# Side-chain replacements in a minibinder against an Smr domain-containing protein

The target was an Smr domain-containing protein from Anaerolineaceae.

Target sequence: MPKKQFTRELPKMNIEAGMPSLAEAIVRMNQFINTAQHSGMRVIKIIHGYGSSGVGGRLRSGLRQELAKRKQSGKIKDFIPGERFGVHEETLLYLHQYTQLKVDPDFSMNNPGITVILLH

Starting binder sequence: DINMRPDLYGGTIVEAKVEKDGDVYRLRVRVRFNDGTGKEVERVEEVEVEDPEEEKEQIKIDVFNIAQKILDEAQ

Here is the predicted structure of the unmutated complex.
Amino acid sequence: MPKKQFTRELPKMNIEAGMPSLAEAIVRMNQFINTAQHSGMRVIKIIHGYGSSGVGGRLRSGLRQELAKRKQSGKIKDFIPGERFGVHEETLLYLHQYTQLKVDPDFSMNNPGITVILLH
Amino acid sequence: DINMRPDLYGGTIVEAKVEKDGDVYRLRVRVRFNDGTGKEVERVEEVEVEDPEEEKEQIKIDVFNIAQKILDEAQ
């Protein structure tokens, strides 16, 4: 029985699935970014996990470092850490330009296990 | 038929369409991928959606998210 789609969500990928190495996760993230750009998606969300363990924190830290490099080189517009995805100045700067941000279930949920990526 | 079929990591969307079924609309997404043994398989998911003329952009996102969930679960 099909379920009705009640929640509006950003395009998303669970990069943590399959417990990838950081190198594999970067490949998946960069392919997702390329797919989104070619498909006209302006905003995407990745799920990388978090926690006190080294595994979730390594993906989060490493993927956000890669995103910082991509922002600096102009390959993405910006990214928003999940813990700042909501009523914070990092997000408020973009709400007018990216109105779909505020309807995502992670908006204002302080979820450090996700990162939102803004594309040109 | 849904016009957008992005290339996905790990698989391919081979069908994405909305059909009216009585008073509701149903989105069907079929994805082809290799399972853990290397065999090529297909999985179909169907969900109820809003009127596709009213929600075109959300339905494109729904296609991607359904397909990506199938592939994430196949890891």

All structures and effects on binding described here were computed, and none was measured.

## 1. Arg26→Leu + Glu48→Asp

The predicted consequence of Arg26→Leu + Glu48→Asp was a loss in complex formation relative to the starting design, which remained the current lead. Binder Arg26, on strand 2, had rested against target Pro2. Binder Glu48, on strand 3, had touched target Lys4 and formed backbone hydrogen bonds with Lys3 and Gln5. The mutant could not be placed reliably on the target, so the cause was unclear.

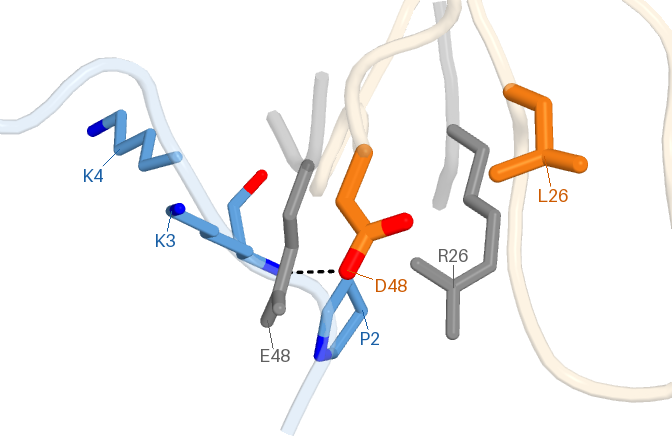
Glu48→Asp and Arg26→Leu near target Pro2, Lys3 and Lys4, with old side chains gray, new ones orange and target residues blue. The close-ups each come from a single predicted structure, whose polar contacts are dashed; the description keeps to bonds found in a majority of the models.

## 2. Tyr9→Val + Arg26→Tyr

With Tyr9→Val + Arg26→Tyr, the binder was expected to bind worse. Binder Tyr9, in a loop, had lain against Arg28 and Gln31 of a target helix. The shorter valine may have been unable to cover that surface, but no dependable binding geometry emerged, and the replacement beside target Pro2 could also have contributed.

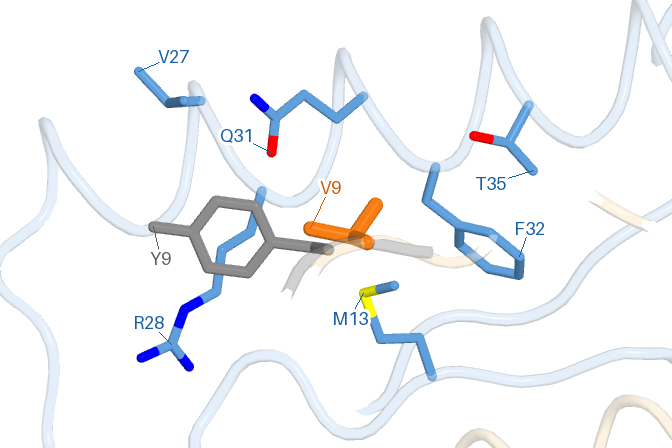
Tyr9→Val beside target Val27, Arg28, Gln31 and Phe32.

## 3. Tyr9→Phe + Glu55→Ala

Following Tyr9→Phe + Glu55→Ala, the target was predicted to be bound far worse than by the current lead. Phenylalanine lacked only the tyrosine hydroxyl, whereas alanine removed the carboxylate that had linked binder helix 1 to target Arg8. Loss of this salt bridge was a plausible cause, although the modelled complex was too uncertain to confirm it.

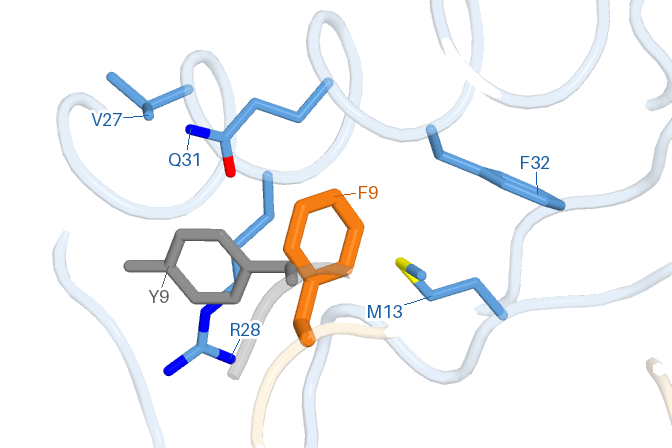
Tyr9→Phe beside target Val27, Arg28, Gln31 and Phe32.

## 4. Asn3→Asp + Ile61→His

Asn3→Asp + Ile61→His resulted in weakened predicted binding. Binder His61 kept the isoleucine's contact with target Pro11 and added a hydrogen bond to Gln100, while binder Asp3 only grazed target Ser39. The binder shifted, gaining hydrogen bonds to target Ser39 but losing the contacts of its Glu48 with target Lys4 and its Asp72 with target Asn14. The new bonds apparently did not repay the rearrangement.

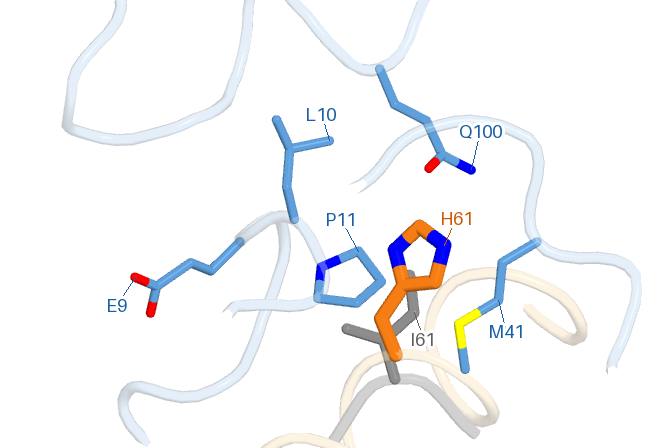
Ile61→His among target Leu10, Pro11, Met41 and Gln100.

## 5. Glu46→Lys + Gln58→Gly

Glu46→Lys + Gln58→Gly weakened computed binding. Binder Glu46 had touched target Pro2, and binder Gln58 had leaned on target Arg8. Lysine reversed a charge near the target's basic N-terminal segment, and glycine removed a side chain and may have loosened helix 1. Neither explanation could be checked, because the mutant's position was uncertain.

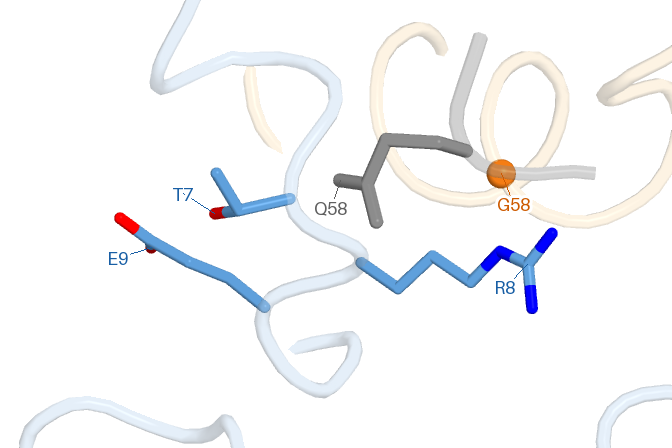
Gln58→Gly next to target Thr7, Arg8 and Glu9.

## 6. Phe64→Met + Gln68→Asn

Next to the current lead, the Phe64→Met + Gln68→Asn mutant was predicted to bind far better, and both replacements were carried forward. Binder Met64 retained contact with target Phe32 and Met41 but gave up Pro11. Binder Asn68 stayed against target Met13 and added a hydrogen bond to the Lys12 backbone.

Elsewhere, binder Arg5 engaged target His38 and Ser39, and binder Tyr9 reached target Val27, although binder Asp72 lost target Asn14. Flexible methionine may have fitted the hydrophobic patch better than a rigid ring, and the shorter amide may have suited the distance to the target strand. Their contributions could not be separated.

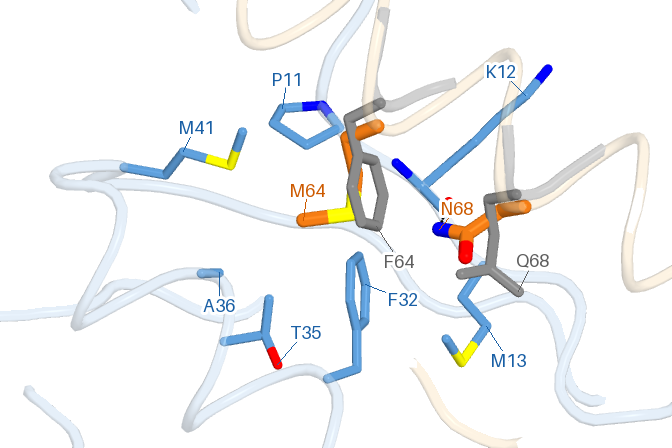
Phe64→Met and Gln68→Asn with target Pro11, Lys12, Met13, Phe32 and Met41.

## 7. Glu46→Tyr + Asn68→Asp

For Glu46→Tyr + Asn68→Asp, the computed effect on complex formation was a large loss. Binder Glu46 had only brushed target Pro2, whereas binder Asn68 had bonded to the backbone of target Lys12. Aspartate has a similar shape but no amide hydrogen to donate, and its charge may have been unwelcome beside target Met13. No trustworthy complex was obtained to test this or to exclude an effect of the tyrosine.

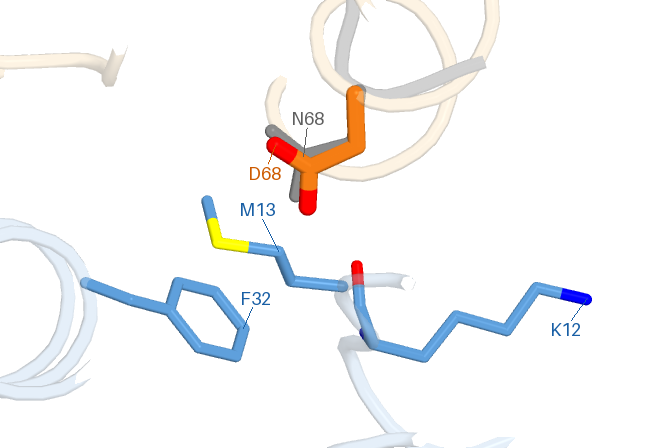
Asn68→Asp, overlaid on the earlier design's pose, with target Lys12, Met13 and Phe32.

## 8. Tyr9→Arg + Gln75→Arg

Once Tyr9→Arg + Gln75→Arg was introduced, the binder was expected to bind far worse. Binder Arg9 made no lasting contact where tyrosine had covered target Val27, Arg28 and Gln31. Binder Gln75 had hydrogen-bonded to target Arg28, whereas Arg75 brought a like charge close to it. Lost packing and electrostatic repulsion were both plausible causes.

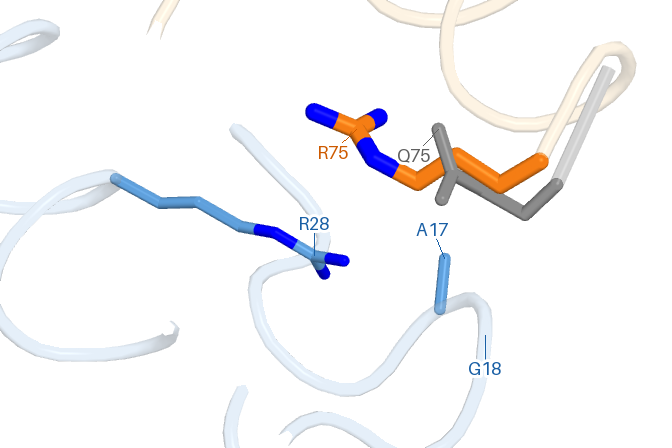
Gln75→Arg near target Ala17, Gly18 and Arg28.

## 9. Tyr9→Phe + Glu46→Ile

After Tyr9→Phe + Glu46→Ile, modelled binding was poorer than that of the current lead. Binder Phe9 still covered target Val27, Arg28 and Gln31, and binder Ile46 settled against target Pro2, so the contacts did not explain the decline. Both Phe9 mutants had fared poorly, which suggested a role for the hydroxyl without isolating it.

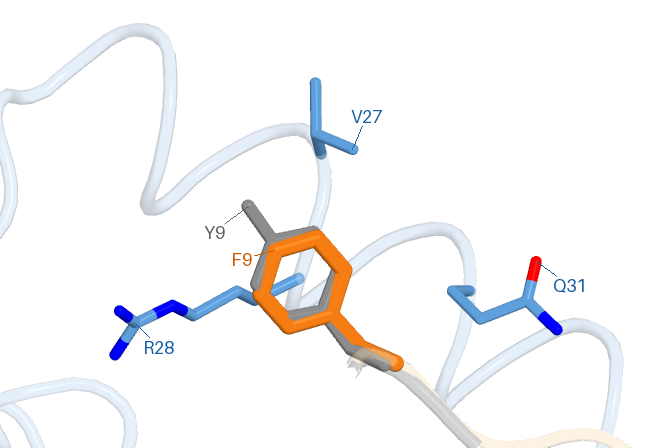
Tyr9→Phe against target Val27, Arg28 and Gln31.

## 10. Arg5→Asn + Glu48→Met

The predicted consequence of Arg5→Asn + Glu48→Met was weakened binding. Binder Asn5 preserved the contacts with target His38 and Ser39 and added Thr35. Binder Met48, however, only skimmed target Lys4 and Phe6 and lost the backbone pairing with Gln5. The salt bridge from binder Glu55 to target Arg8 also disappeared, suggesting a looser hold on the target's N-terminal segment.

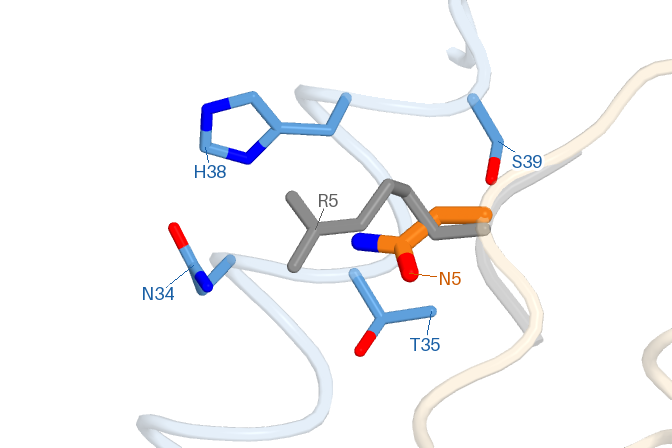
Arg5→Asn alongside target Asn34, Thr35, His38 and Ser39.

## 11. Asp62→Ala + Gln75→Ile

Asp62→Ala + Gln75→Ile reduced predicted binding. Binder position 62 exchanged its contact with target Gln5 for one with Phe6. Binder Ile75 scarcely reached target Ala17, Gly18 and Arg28 and could not reproduce the glutamine's hydrogen bond to Arg28. Binder Arg5 also released target His38 and Ser39. These losses may have outweighed the extra packing around target Phe6.

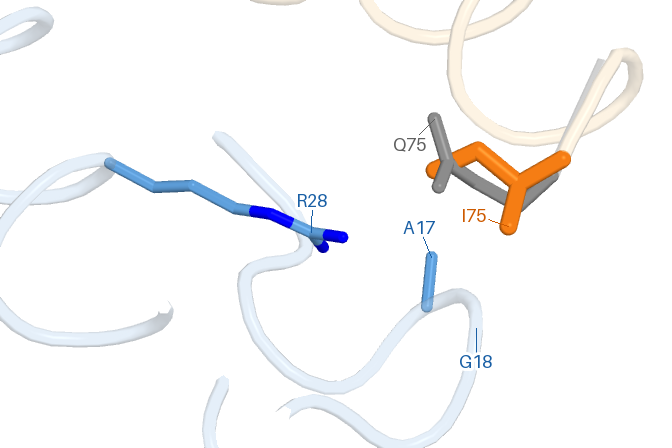
Gln75→Ile near target Ala17, Gly18 and Arg28.

## 12. Leu8→Lys + Glu55→Trp

Compared with the current lead, the Leu8→Lys + Glu55→Trp mutant was computed to bind far worse. Binder Trp55 found no stable partner in place of the salt bridge to target Arg8. The binder docked differently, with its Lys8 brushing target Arg8 and Val103, whereas leucine had lightly touched Gln31 and Thr35. Removal of the charge pair may have helped to dislodge it.

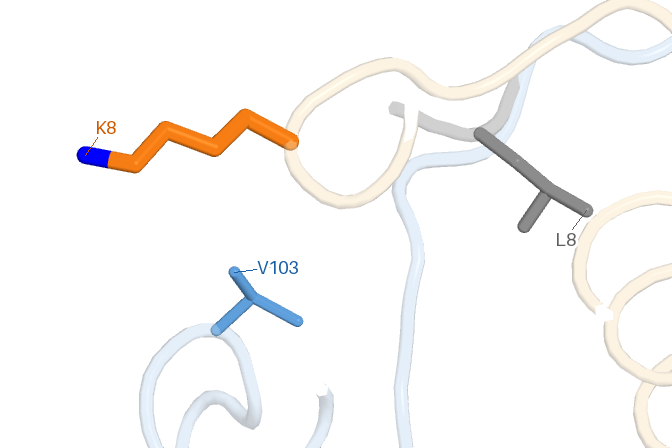
Leu8→Lys near target Val103, with the earlier binder overlaid on the mutant's pose.

## 13. Asn3→Asp + Asp72→Glu

Asn3→Asp + Asp72→Glu brought a predicted gain in complex formation, and this mutant became the current lead. Binder Glu72 kept the contact with target Ala17 and also touched and hydrogen-bonded to Asn14, probably owing to its extra methylene group. Binder position 3 remained at the fringe of target Ser39. The contacts therefore pointed to Glu72, although it was not tested alone.

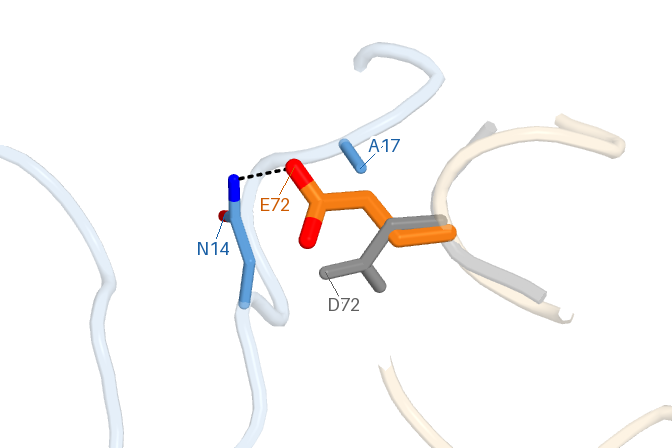
Asp72→Glu beside target Asn14 and Ala17.

## 14. Gln58→Asn + Asp62→Asn

With Gln58→Asn + Asp62→Asn, the binder was expected to bind better, and both replacements were retained. Binder Asn58 traded a hydrogen bond to target Arg8 for one to Gln100 while lying against Phe6 and Arg8. Binder Asn62 left target Gln5, contacted Phe6 and bonded to both the backbone and side chain of Thr7. Binder Val49 and Glu55 also closed around target Phe6. Short, neutral amides, able to donate and accept hydrogen bonds, appeared to suit this target loop.

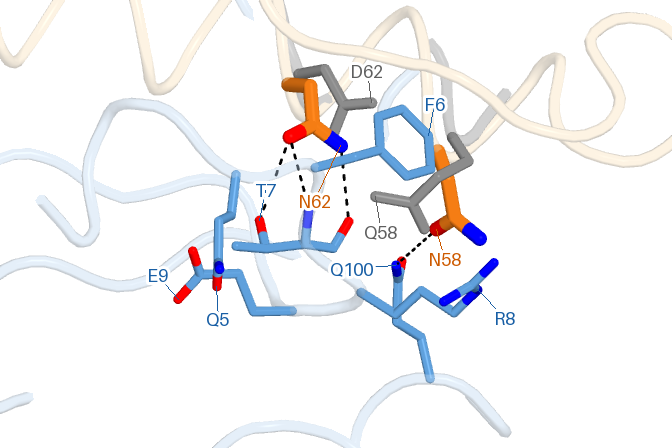
Gln58→Asn and Asp62→Asn with target Gln5, Phe6, Thr7, Arg8 and Gln100.

## 15. Arg5→Leu + Glu55→Lys

Following Arg5→Leu + Glu55→Lys, the target was predicted to be held far more weakly than by the current lead. Binder Leu5 lost the contacts with target His38 and Ser39, and binder Lys55 set a positive charge beside target Arg8, where the salt bridge had been. Binder Glu50 paired with that arginine instead, apparently without compensating for the likely repulsion and lost loop contacts.

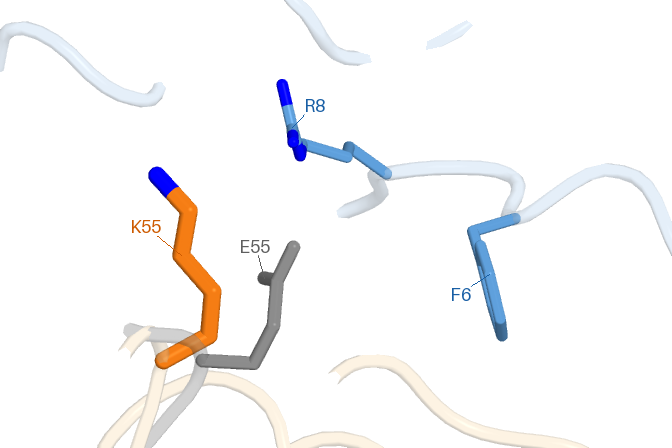
Glu55→Lys next to target Phe6 and Arg8.

## 16. Leu8→Met + Ile66→Ala

The result of Leu8→Met + Ile66→Ala was weaker modelled binding. Binder position 8 still only grazed target Gln31 and Thr35, and position 66 had no persistent target contact before or after, so direct contacts offered no explanation. An indirect effect was possible, since binder Asp7 lost its backbone hydrogen bond to target Gln31.

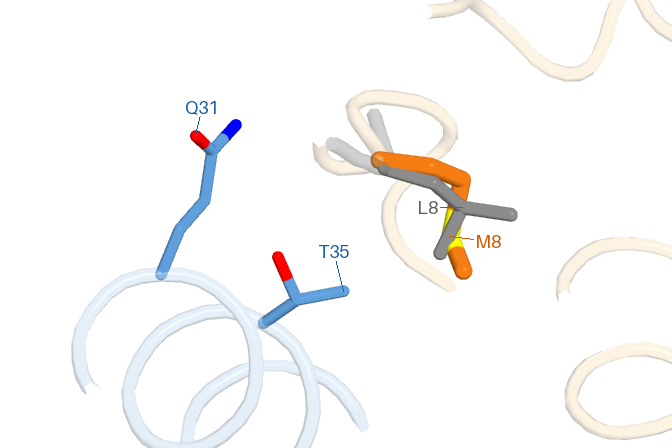
Leu8→Met near target Gln31 and Thr35.

## 17. Arg5→Met + Glu45→Lys

Arg5→Met + Glu45→Lys weakened predicted binding. Binder Met5 kept the interactions with target His38 and Ser39 and added Thr35. Binder Lys45 lost the glutamate's faint contact with target Lys4, from which binder Val47 also withdrew. The charge reversal may have disfavored this basic segment, although the loss of arginine could also have mattered.

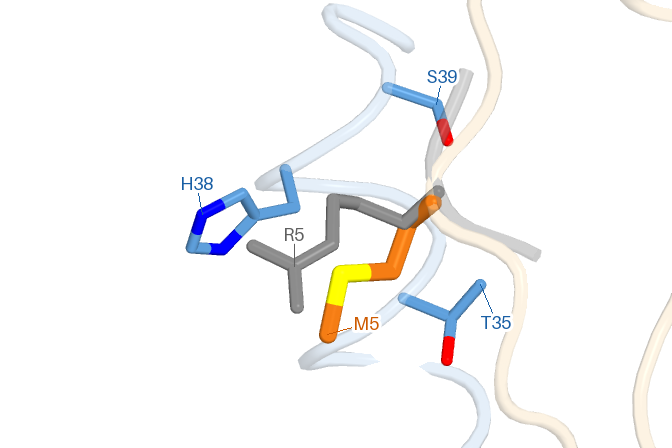
Arg5→Met alongside target Thr35, His38 and Ser39.

## 18. Lys60→Leu + Asn62→Asp

Relative to the current lead, the Lys60→Leu + Asn62→Asp mutant was predicted to bind worse. Binder Leu60 lost the lysine's hydrogen bond to the target Ser39 backbone and hardly reached Met41. Binder Asp62 left target Phe6 and Thr7 for a salt bridge with Arg8. The added charge pair seemed a poor exchange for the packing and hydrogen bonds surrendered.

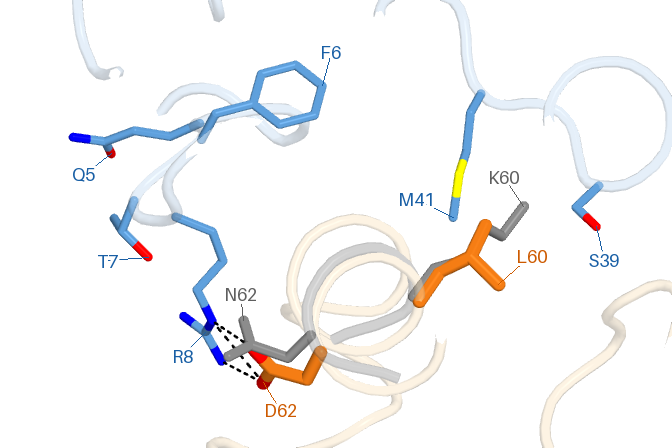
Asn62→Asp and Lys60→Leu with target Phe6, Thr7, Arg8, Ser39 and Met41.

## Final design and target preferences

Mutant 14 was the best design overall, with a confidently modelled interface and far better predicted binding than the start. It carried Asn3→Asp + Gln58→Asn + Asp62→Asn + Phe64→Met + Gln68→Asn + Asp72→Glu.

Final binder sequence: DIDMRPDLYGGTIVEAKVEKDGDVYRLRVRVRFNDGTGKEVERVEEVEVEDPEEEKENIKINVMNIANKILEEAQ

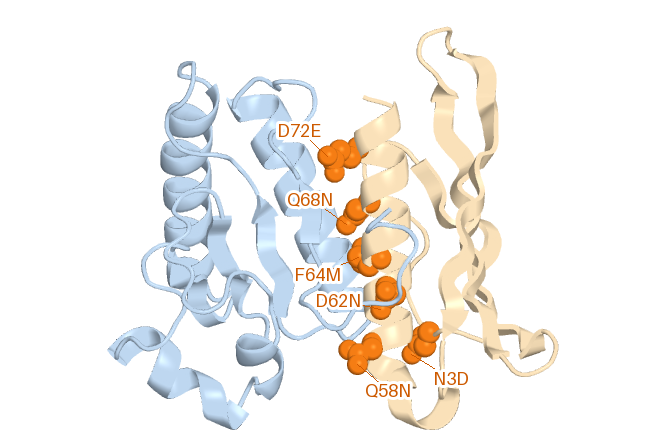
The final complex, with the target pale blue, the binder pale orange and side chains that differ from the start as orange spheres.

Because replacements came in pairs, preferences at single positions remained inferences. Binder helix 1 carried most of the interface. There, the predictions favored an acidic residue at 55 facing target Arg8, short neutral amides at 58 and 62 around target Phe6 and Thr7, and lysine at 60 reaching the target Ser39 backbone. They also favored aliphatic Ile61 on target Pro11, flexible Met64 on target Phe32 and Met41, Asn68 alongside the unchanged Asn65 at the target Lys12 backbone, and a glutamate at 72 long enough to reach target Asn14. Outside that helix, they favored binder Arg5 and Tyr9 along the target's helical surface from Glu24 to Ser39, with Tyr9 hydrogen-bonded to Glu24 in the final model, and binder strand 3 held against target Lys4 to Phe6.

The predictions disfavored new positive charges near target Lys4, Arg8 or Arg28, aspartate at binder position 68, and hydrophobic residues in place of the polar side chains at 48, 60 and 75. Every mutant that replaced binder Arg5 or Tyr9 was predicted to bind worse, and every one that replaced Glu55 far worse.